Reading the interface between a minibinder and a bacterial EVE domain

A phenylalanine in a loop near the end of the target chain offers a broad, nonpolar ring, and side chains from each of the binder's helices gather around it. The target is a bacterial EVE domain protein, and its partner is a minibinder of 76 residues. All structures and outcomes here come from prediction, and none has been measured.

Target sequence: MKHWLFKTEPDVFSIDDLYKAPSRIAPWEGVRNYQARNFLRDSIQKGDLILFYHSRINPLSIVGIAEVAKPGYPDHFAFDPSHKYFDPKSKPENPTWYMVDIKFKKSFPNLLRRKK

Starting binder sequence: DSPLNVYDKGPDAPPEDIKEEIKAAKGLIKNYKALKKAGKISPKSKILEYAKELLKALKNDLSKIAKIIKKLEKAL

The predicted pose of the binder on its target:
Amino acid sequence: MKHWLFKTEPDVFSIDDLYKAPSRIAPWEGVRNYQARNFLRDSIQKGDLILFYHSRINPLSIVGIAEVAKPGYPDHFAFDPSHKYFDPKSKPENPTWYMVDIKFKKSFPNLLRRKK
Amino acid sequence: DSPLNVYDKGPDAPPEDIKEEIKAAKGLIKNYKALKKAGKISPKSKILEYAKELLKALKNDLSKIAKIIKKLEKAL
């Protein structure tokens, strides 16, 4: 079992957004870095643990713990020309970008986040 | 333009740049010290102790990280 650090800005996708998601599972889409894509496609496994942290809070902090619910699969938002994560070079028959699903486990409720 | 970072912290992966992880662990410690000083966390809570273990492991021994995450999860 491996561990991973998942970073996002709270305005993009927060630990609270994950808690509110149906079944507390959400896709982790929109990764457009090749090295991170390779981890998502090739290395991340179901049940791996995630330290969830936010980069635009003071101080920068780990805010929760998640786990991988679904390992790497094609990021279908890359195929949608109307979406902000569209990439015309990514094709369903040869996808460039990948995503995973993550499940909420715990948050650090004494930070600026409230449990919902 | 995704701000997402994904790092392999397993024992077989070479460290890339762990400075963000160290900052994030220091932030967790800082927040819990403030809450402890303010009397807002249980005296029985182990979270601060385990957050310090996490910081030490990030600096010295990445093979310990998964066990420390499980301790944090259990204490929460």

That phenylalanine is target F108. Elsewhere, a short binder strand pairs with the target strand containing L5, F6 and K7. The binder's first helix crosses target Y53 and I62, and its third helix lies over target H3, L49 and L51. Each mutant is compared with the reference, meaning the best design so far, which at first is the starting binder.

What does L76->F do at the binder's C-terminus? It is predicted to be tolerated, and the reference stays. The leucine rests against target K106 and F108, and phenylalanine keeps the same partners, suggesting that either nonpolar side chain can cover this patch.

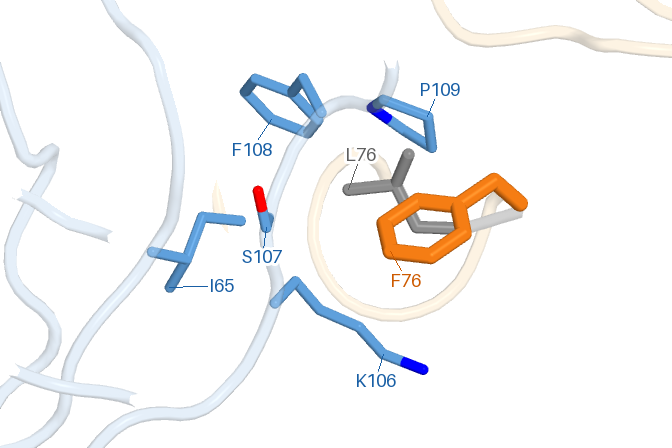
Binder L76->F is shown with the old side chain in gray, the new one in orange, and target residues including K106 and F108 in blue. The close-ups each come from a single predicted structure, whose polar contacts are dashed; the text follows the consensus of the predictions, so the two can differ.

How does L72->P fare in the binder's third helix? It ranks far worse. Leucine contacts target F108, whereas the mutant cannot be placed reliably on the target. Proline lacks the backbone NH needed for helical hydrogen bonding, so it may distort the helix as well as remove a nonpolar contact.

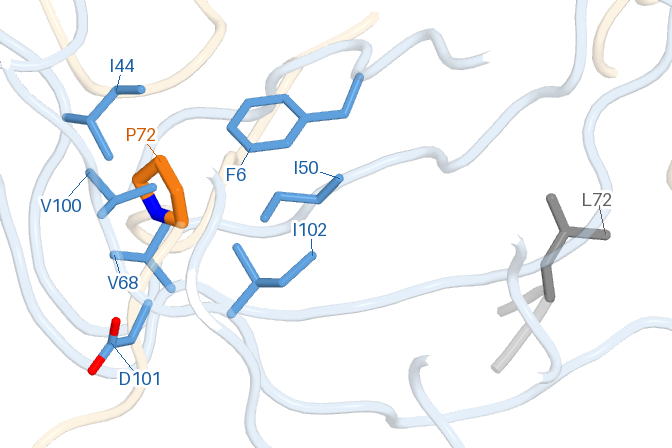
Binder L72->P is overlaid on the reference pose, with target residues including F6, I44 and I102.

What follows from A24->H in the binder's first helix? The result is a large predicted loss. Alanine sits against target Y53 and I62, and its backbone hydrogen bonds to that of I62. A polar ring may be hard to accommodate here, but the mutant's placement is too uncertain to show a cause.

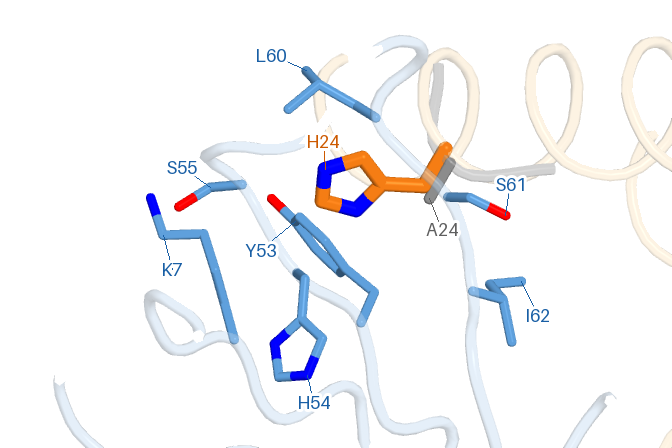
Binder A24->H is overlaid on the reference pose, with target Y53, S61 and I62.

How does L76->Q compare at the end of the binder? It is predicted to be harmful. The leucine's contacts with target K106 and F108 give way to a complex with no dependable arrangement. Since phenylalanine is tolerated and glutamine is not, this position seems to prefer a nonpolar side chain.

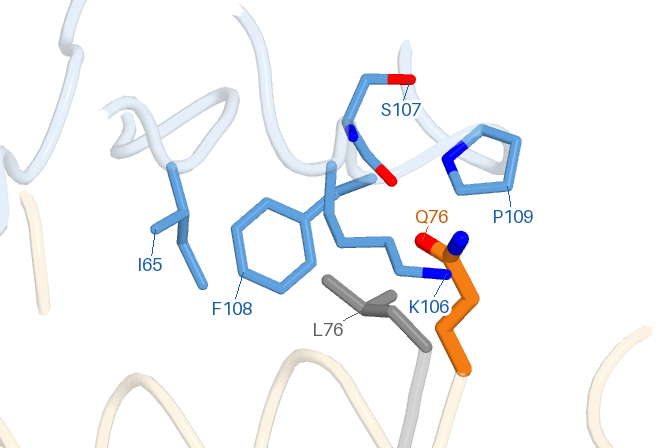
Binder L76->Q is laid onto the reference pose beside target K106 and F108.

What happens with L4->K, in the loop before the binder's strand? It is expected to enhance affinity, and this mutant becomes the reference. Leucine touches target T8 and W28. Lysine gives up T8 but keeps W28, and adds a salt bridge to target E29 and a hydrogen bond to that residue's backbone. Its hydrocarbon stem probably stands in for leucine against the tryptophan, while its charged tip reaches a partner leucine cannot use.

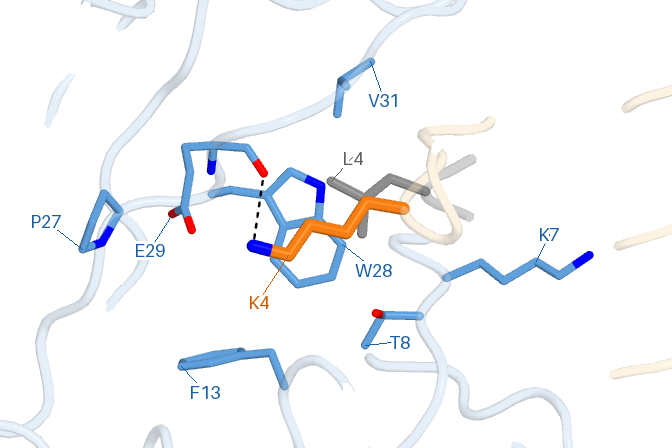
Binder L4->K appears with target T8, W28 and E29.

What is the effect of N5->Q in the binder's strand? It is predicted to be severely damaging. Glutamine retains the backbone hydrogen bond with target K7 and also leans against that residue, but the binder shifts. Binder E20 loses its salt bridge to target K7 and its hydrogen bond to target Y53. The longer amide may unsettle this polar cluster, and new contacts elsewhere apparently do not compensate.

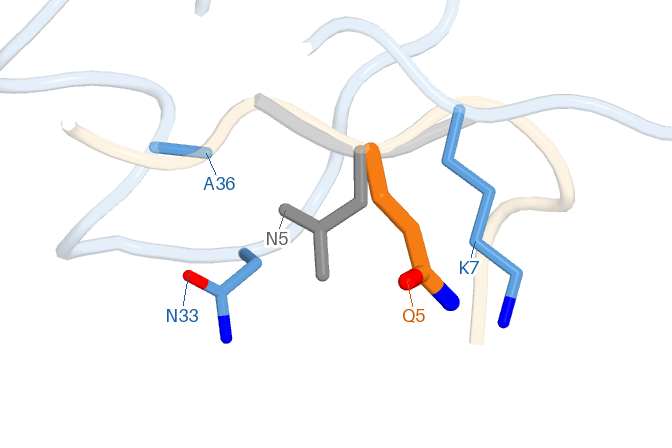
Binder N5->Q is drawn with target K7, N33 and A36.

Where does A66->W, in the binder's third helix, rank? It ranks far worse than the reference. Alanine only grazes target H3, and with tryptophan the prediction offers no trustworthy binding arrangement. There may be too little room for the indole ring, since light contact need not mean spare space.

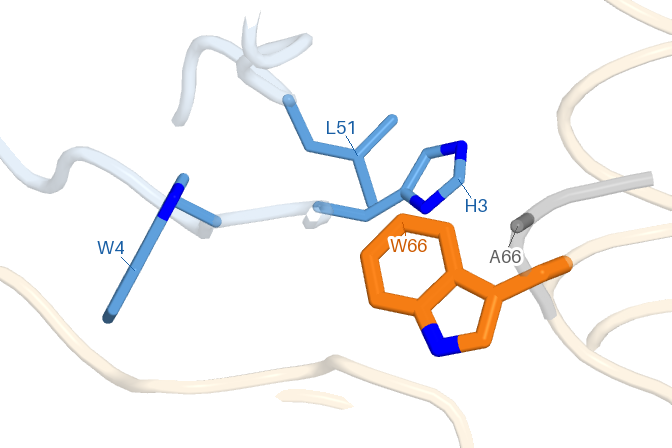
Binder A66->W is shown with target H3, W4 and L51.

What comes of K9->Q, in the loop after the binder's strand? It is expected to reduce affinity sharply. Lysine contacts target H3, W4, L5 and L51 and shares a backbone hydrogen bond with H3. Glutamine still touches H3 and W4 but loses the rest, and the binder moves, breaking the salt bridge from its E20 to target K7. Glutamine's shorter hydrocarbon stretch may be a poor match for this leucine-bearing surface.

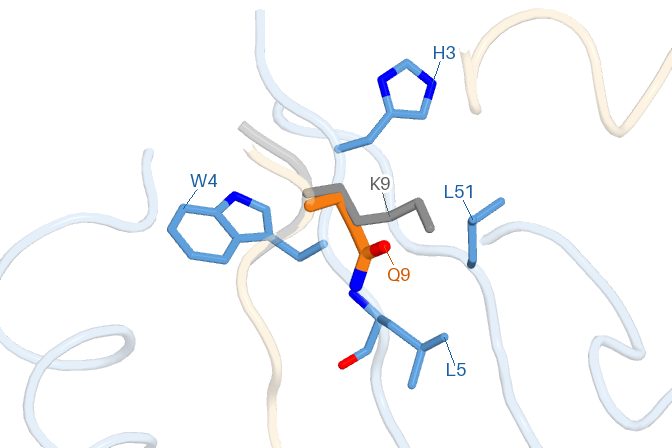
Binder K9->Q appears alongside target H3, W4, L5 and L51.

How does the design respond to L35->F in its first helix? The substitution is predicted to be harmless but is not carried forward. Leucine meets target N110, and phenylalanine extends to target P109 and L111 as well. Wider coverage of this loop brings no clear predicted benefit.

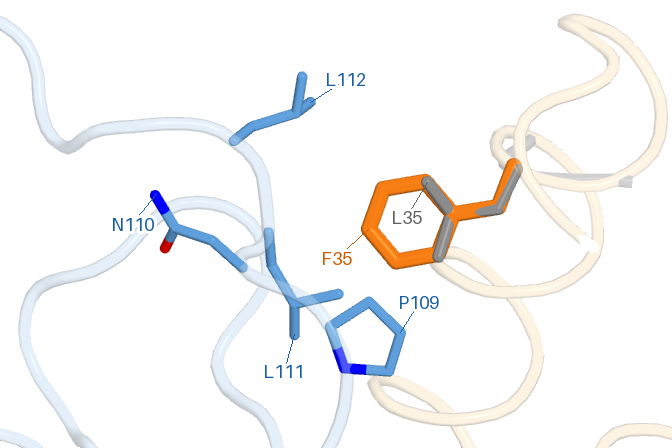
Binder L35->F is drawn with target P109, N110 and L111.

What does A24->W do in the binder's first helix? It ranks about level with the reference, which is retained. Alanine in this reference touches target L5, Y53 and I62, while tryptophan reaches target L51, I62 and F108. The new nonpolar contacts may offset losses that include the salt bridge between binder E20 and target K7. Bulk alone is therefore unlikely to explain the histidine result.

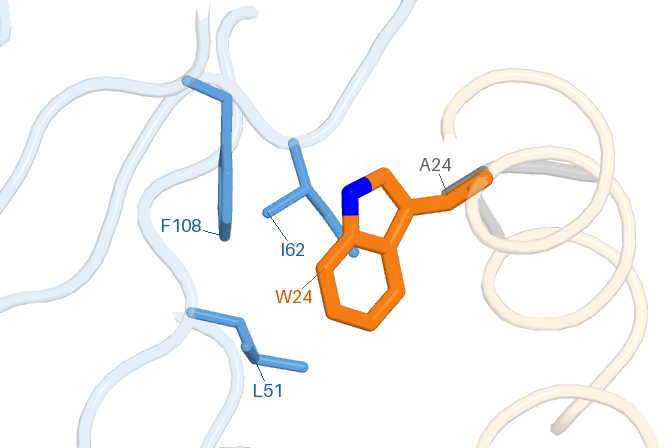
Binder A24->W is shown with target L51, I62 and F108, with the old binder laid onto the new pose.

How does L72->Y fare in the binder's third helix? It brings a heavy predicted loss. Leucine lies against target F108, but the tyrosine mutant has no reliable position on the target. Tyrosine fits a helix far more readily than proline, so the two results together suggest that leucine's shape and nonpolar character matter here.

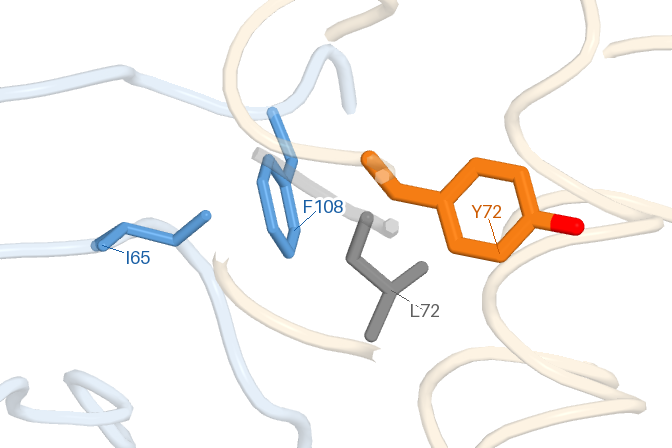
Binder L72->Y appears with target I65 and F108.

What follows from D17->N, early in the binder's first helix? The mutant ranks worse. Aspartate hydrogen bonds to target Q35, whereas asparagine touches target Y53 instead. Binder E20 loses its packing against Y53, and binder L28 loses a backbone hydrogen bond to target S61. The two side chains are close in size, which points to charge or hydrogen bonding as the likely difference.

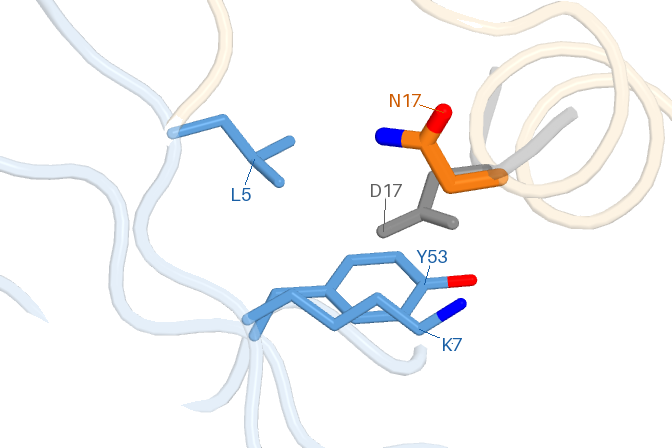
Binder D17->N is shown with target L5, K7 and Y53, with the old binder overlaid on the new pose.

What is the effect of A24->V in the same helix? It is predicted to be damaging. Valine keeps alanine's contacts with target L5, Y53 and I62, but binder E20 loses its salt bridge to target K7, and binder L28 its hydrogen bond to target S61. Branching close to the backbone may nudge the helix. Given the tolerance of tryptophan, shape is a likelier explanation than volume.

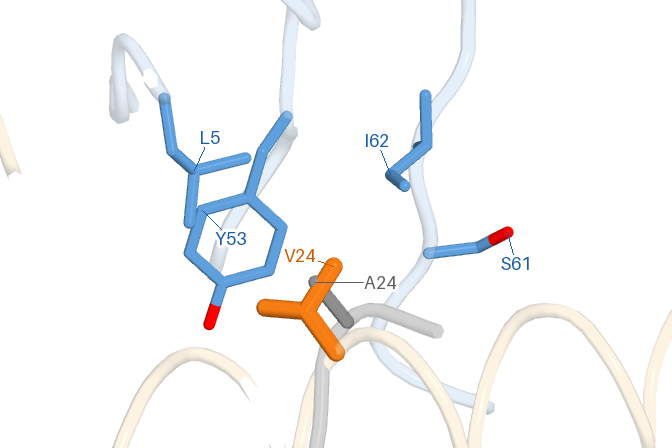
Binder A24->V is drawn among target L5, Y53, S61 and I62.

What happens with E21->A, also in the binder's first helix? It is predicted to be highly advantageous and joins K4 in the new reference. Glutamate lies against target L5, while alanine hardly reaches it. Elsewhere, binder S2 meets target Y85, binder K9 gains a hydrogen bond to target H3, and binder N31 trades target P59 and S61 for the backbone of P109. One plausible reading is that alanine removes the cost of holding a charge against a nonpolar leucine, while also favoring the helix.

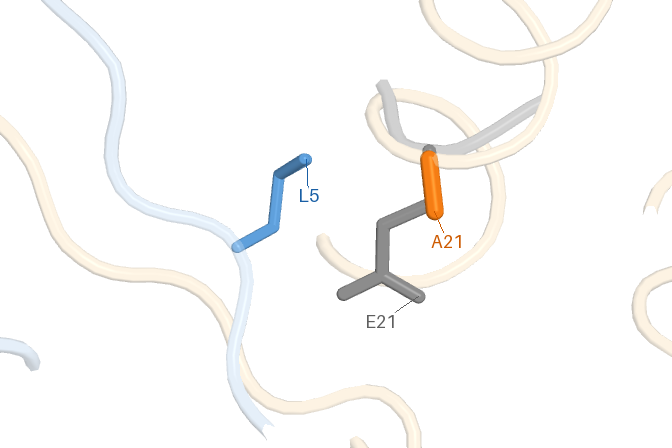
Binder E21->A is shown next to target L5.

How does I47->V compare in the binder's second helix? It is predicted to be tolerated, leaving the reference unchanged. Both side chains touch target F108, so isoleucine's extra carbon appears dispensable. Binder N31 returns to target P59 and S61 with little change in rank, suggesting that its choice of partner matters little.

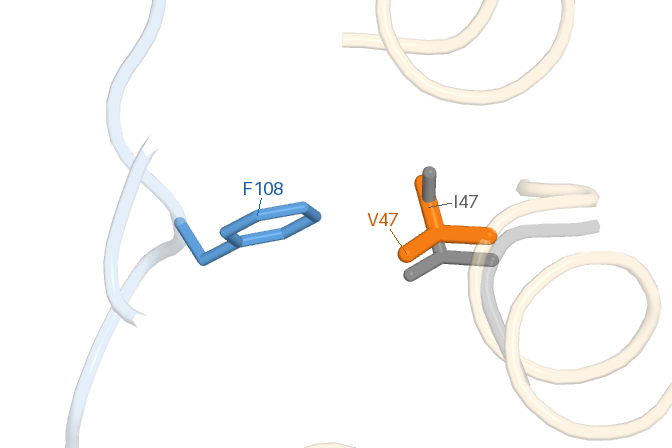
Binder I47->V appears beside target F108.

What comes of K9->L in the loop after the binder's strand? It gives a predicted gain and is carried forward. Lysine in this reference contacts target H3, L5 and L51, with hydrogen bonds to H3 and the backbone of target W4. Leucine nestles against H3, W4 and L5 and hydrogen bonds to H3 through its own backbone. Unlike glutamine, tried on an earlier reference, it keeps hold of L5, so nonpolar surface probably matters more here than charge.

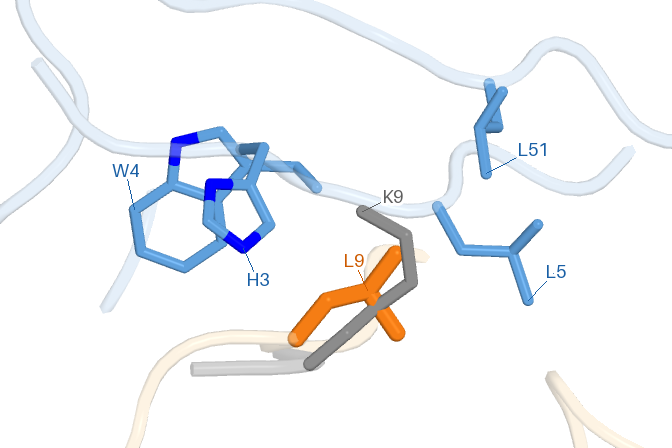
Binder K9->L is drawn with target H3, W4, L5 and L51.

The best design overall combines L4->K, E21->A and K9->L. It ranks far better than the starting binder, and its interface is predicted with confidence.

Final binder sequence: DSPKNVYDLGPDAPPEDIKEAIKAAKGLIKNYKALKKAGKISPKSKILEYAKELLKALKNDLSKIAKIIKKLEKAL

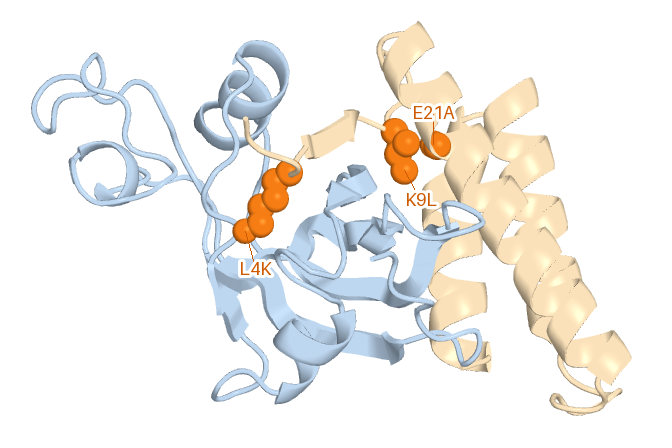
The whole final complex is shown with the target in pale blue, the binder in pale orange, and the side chains that differ from the start as orange spheres.

Along the target's exposed strand, the predictions favor backbone pairing from binder N5, Y7 and L9 to target K7, L5 and H3, with binder V6 tucked against target F6, F39 and L40. Binder position 4 benefits from a long, positive side chain that can lie along target W28 and reach E29. Position 9 does best with nonpolar leucine, and position 5 with the shorter of the two amides.

In the binder's first helix, the predictions favor acidic residues where they have polar partners: D17 with target Q35, and E20 with target K7 and Y53. E20 itself is never substituted, so its role is inferred from contacts. Facing target L5, binder position 21 does much better with small, neutral alanine than with glutamate. Alanine also suits position 24, where tryptophan is tolerated without benefit.

Around target F108, the predictions favor a nonpolar rim, with leucine at binder position 72, leucine or phenylalanine at 76, and isoleucine or valine at 47. The binder choices they argue against are proline or tyrosine at 72, tryptophan at 66, histidine or valine at 24, asparagine at 17, and glutamine at 5, 9 or 76.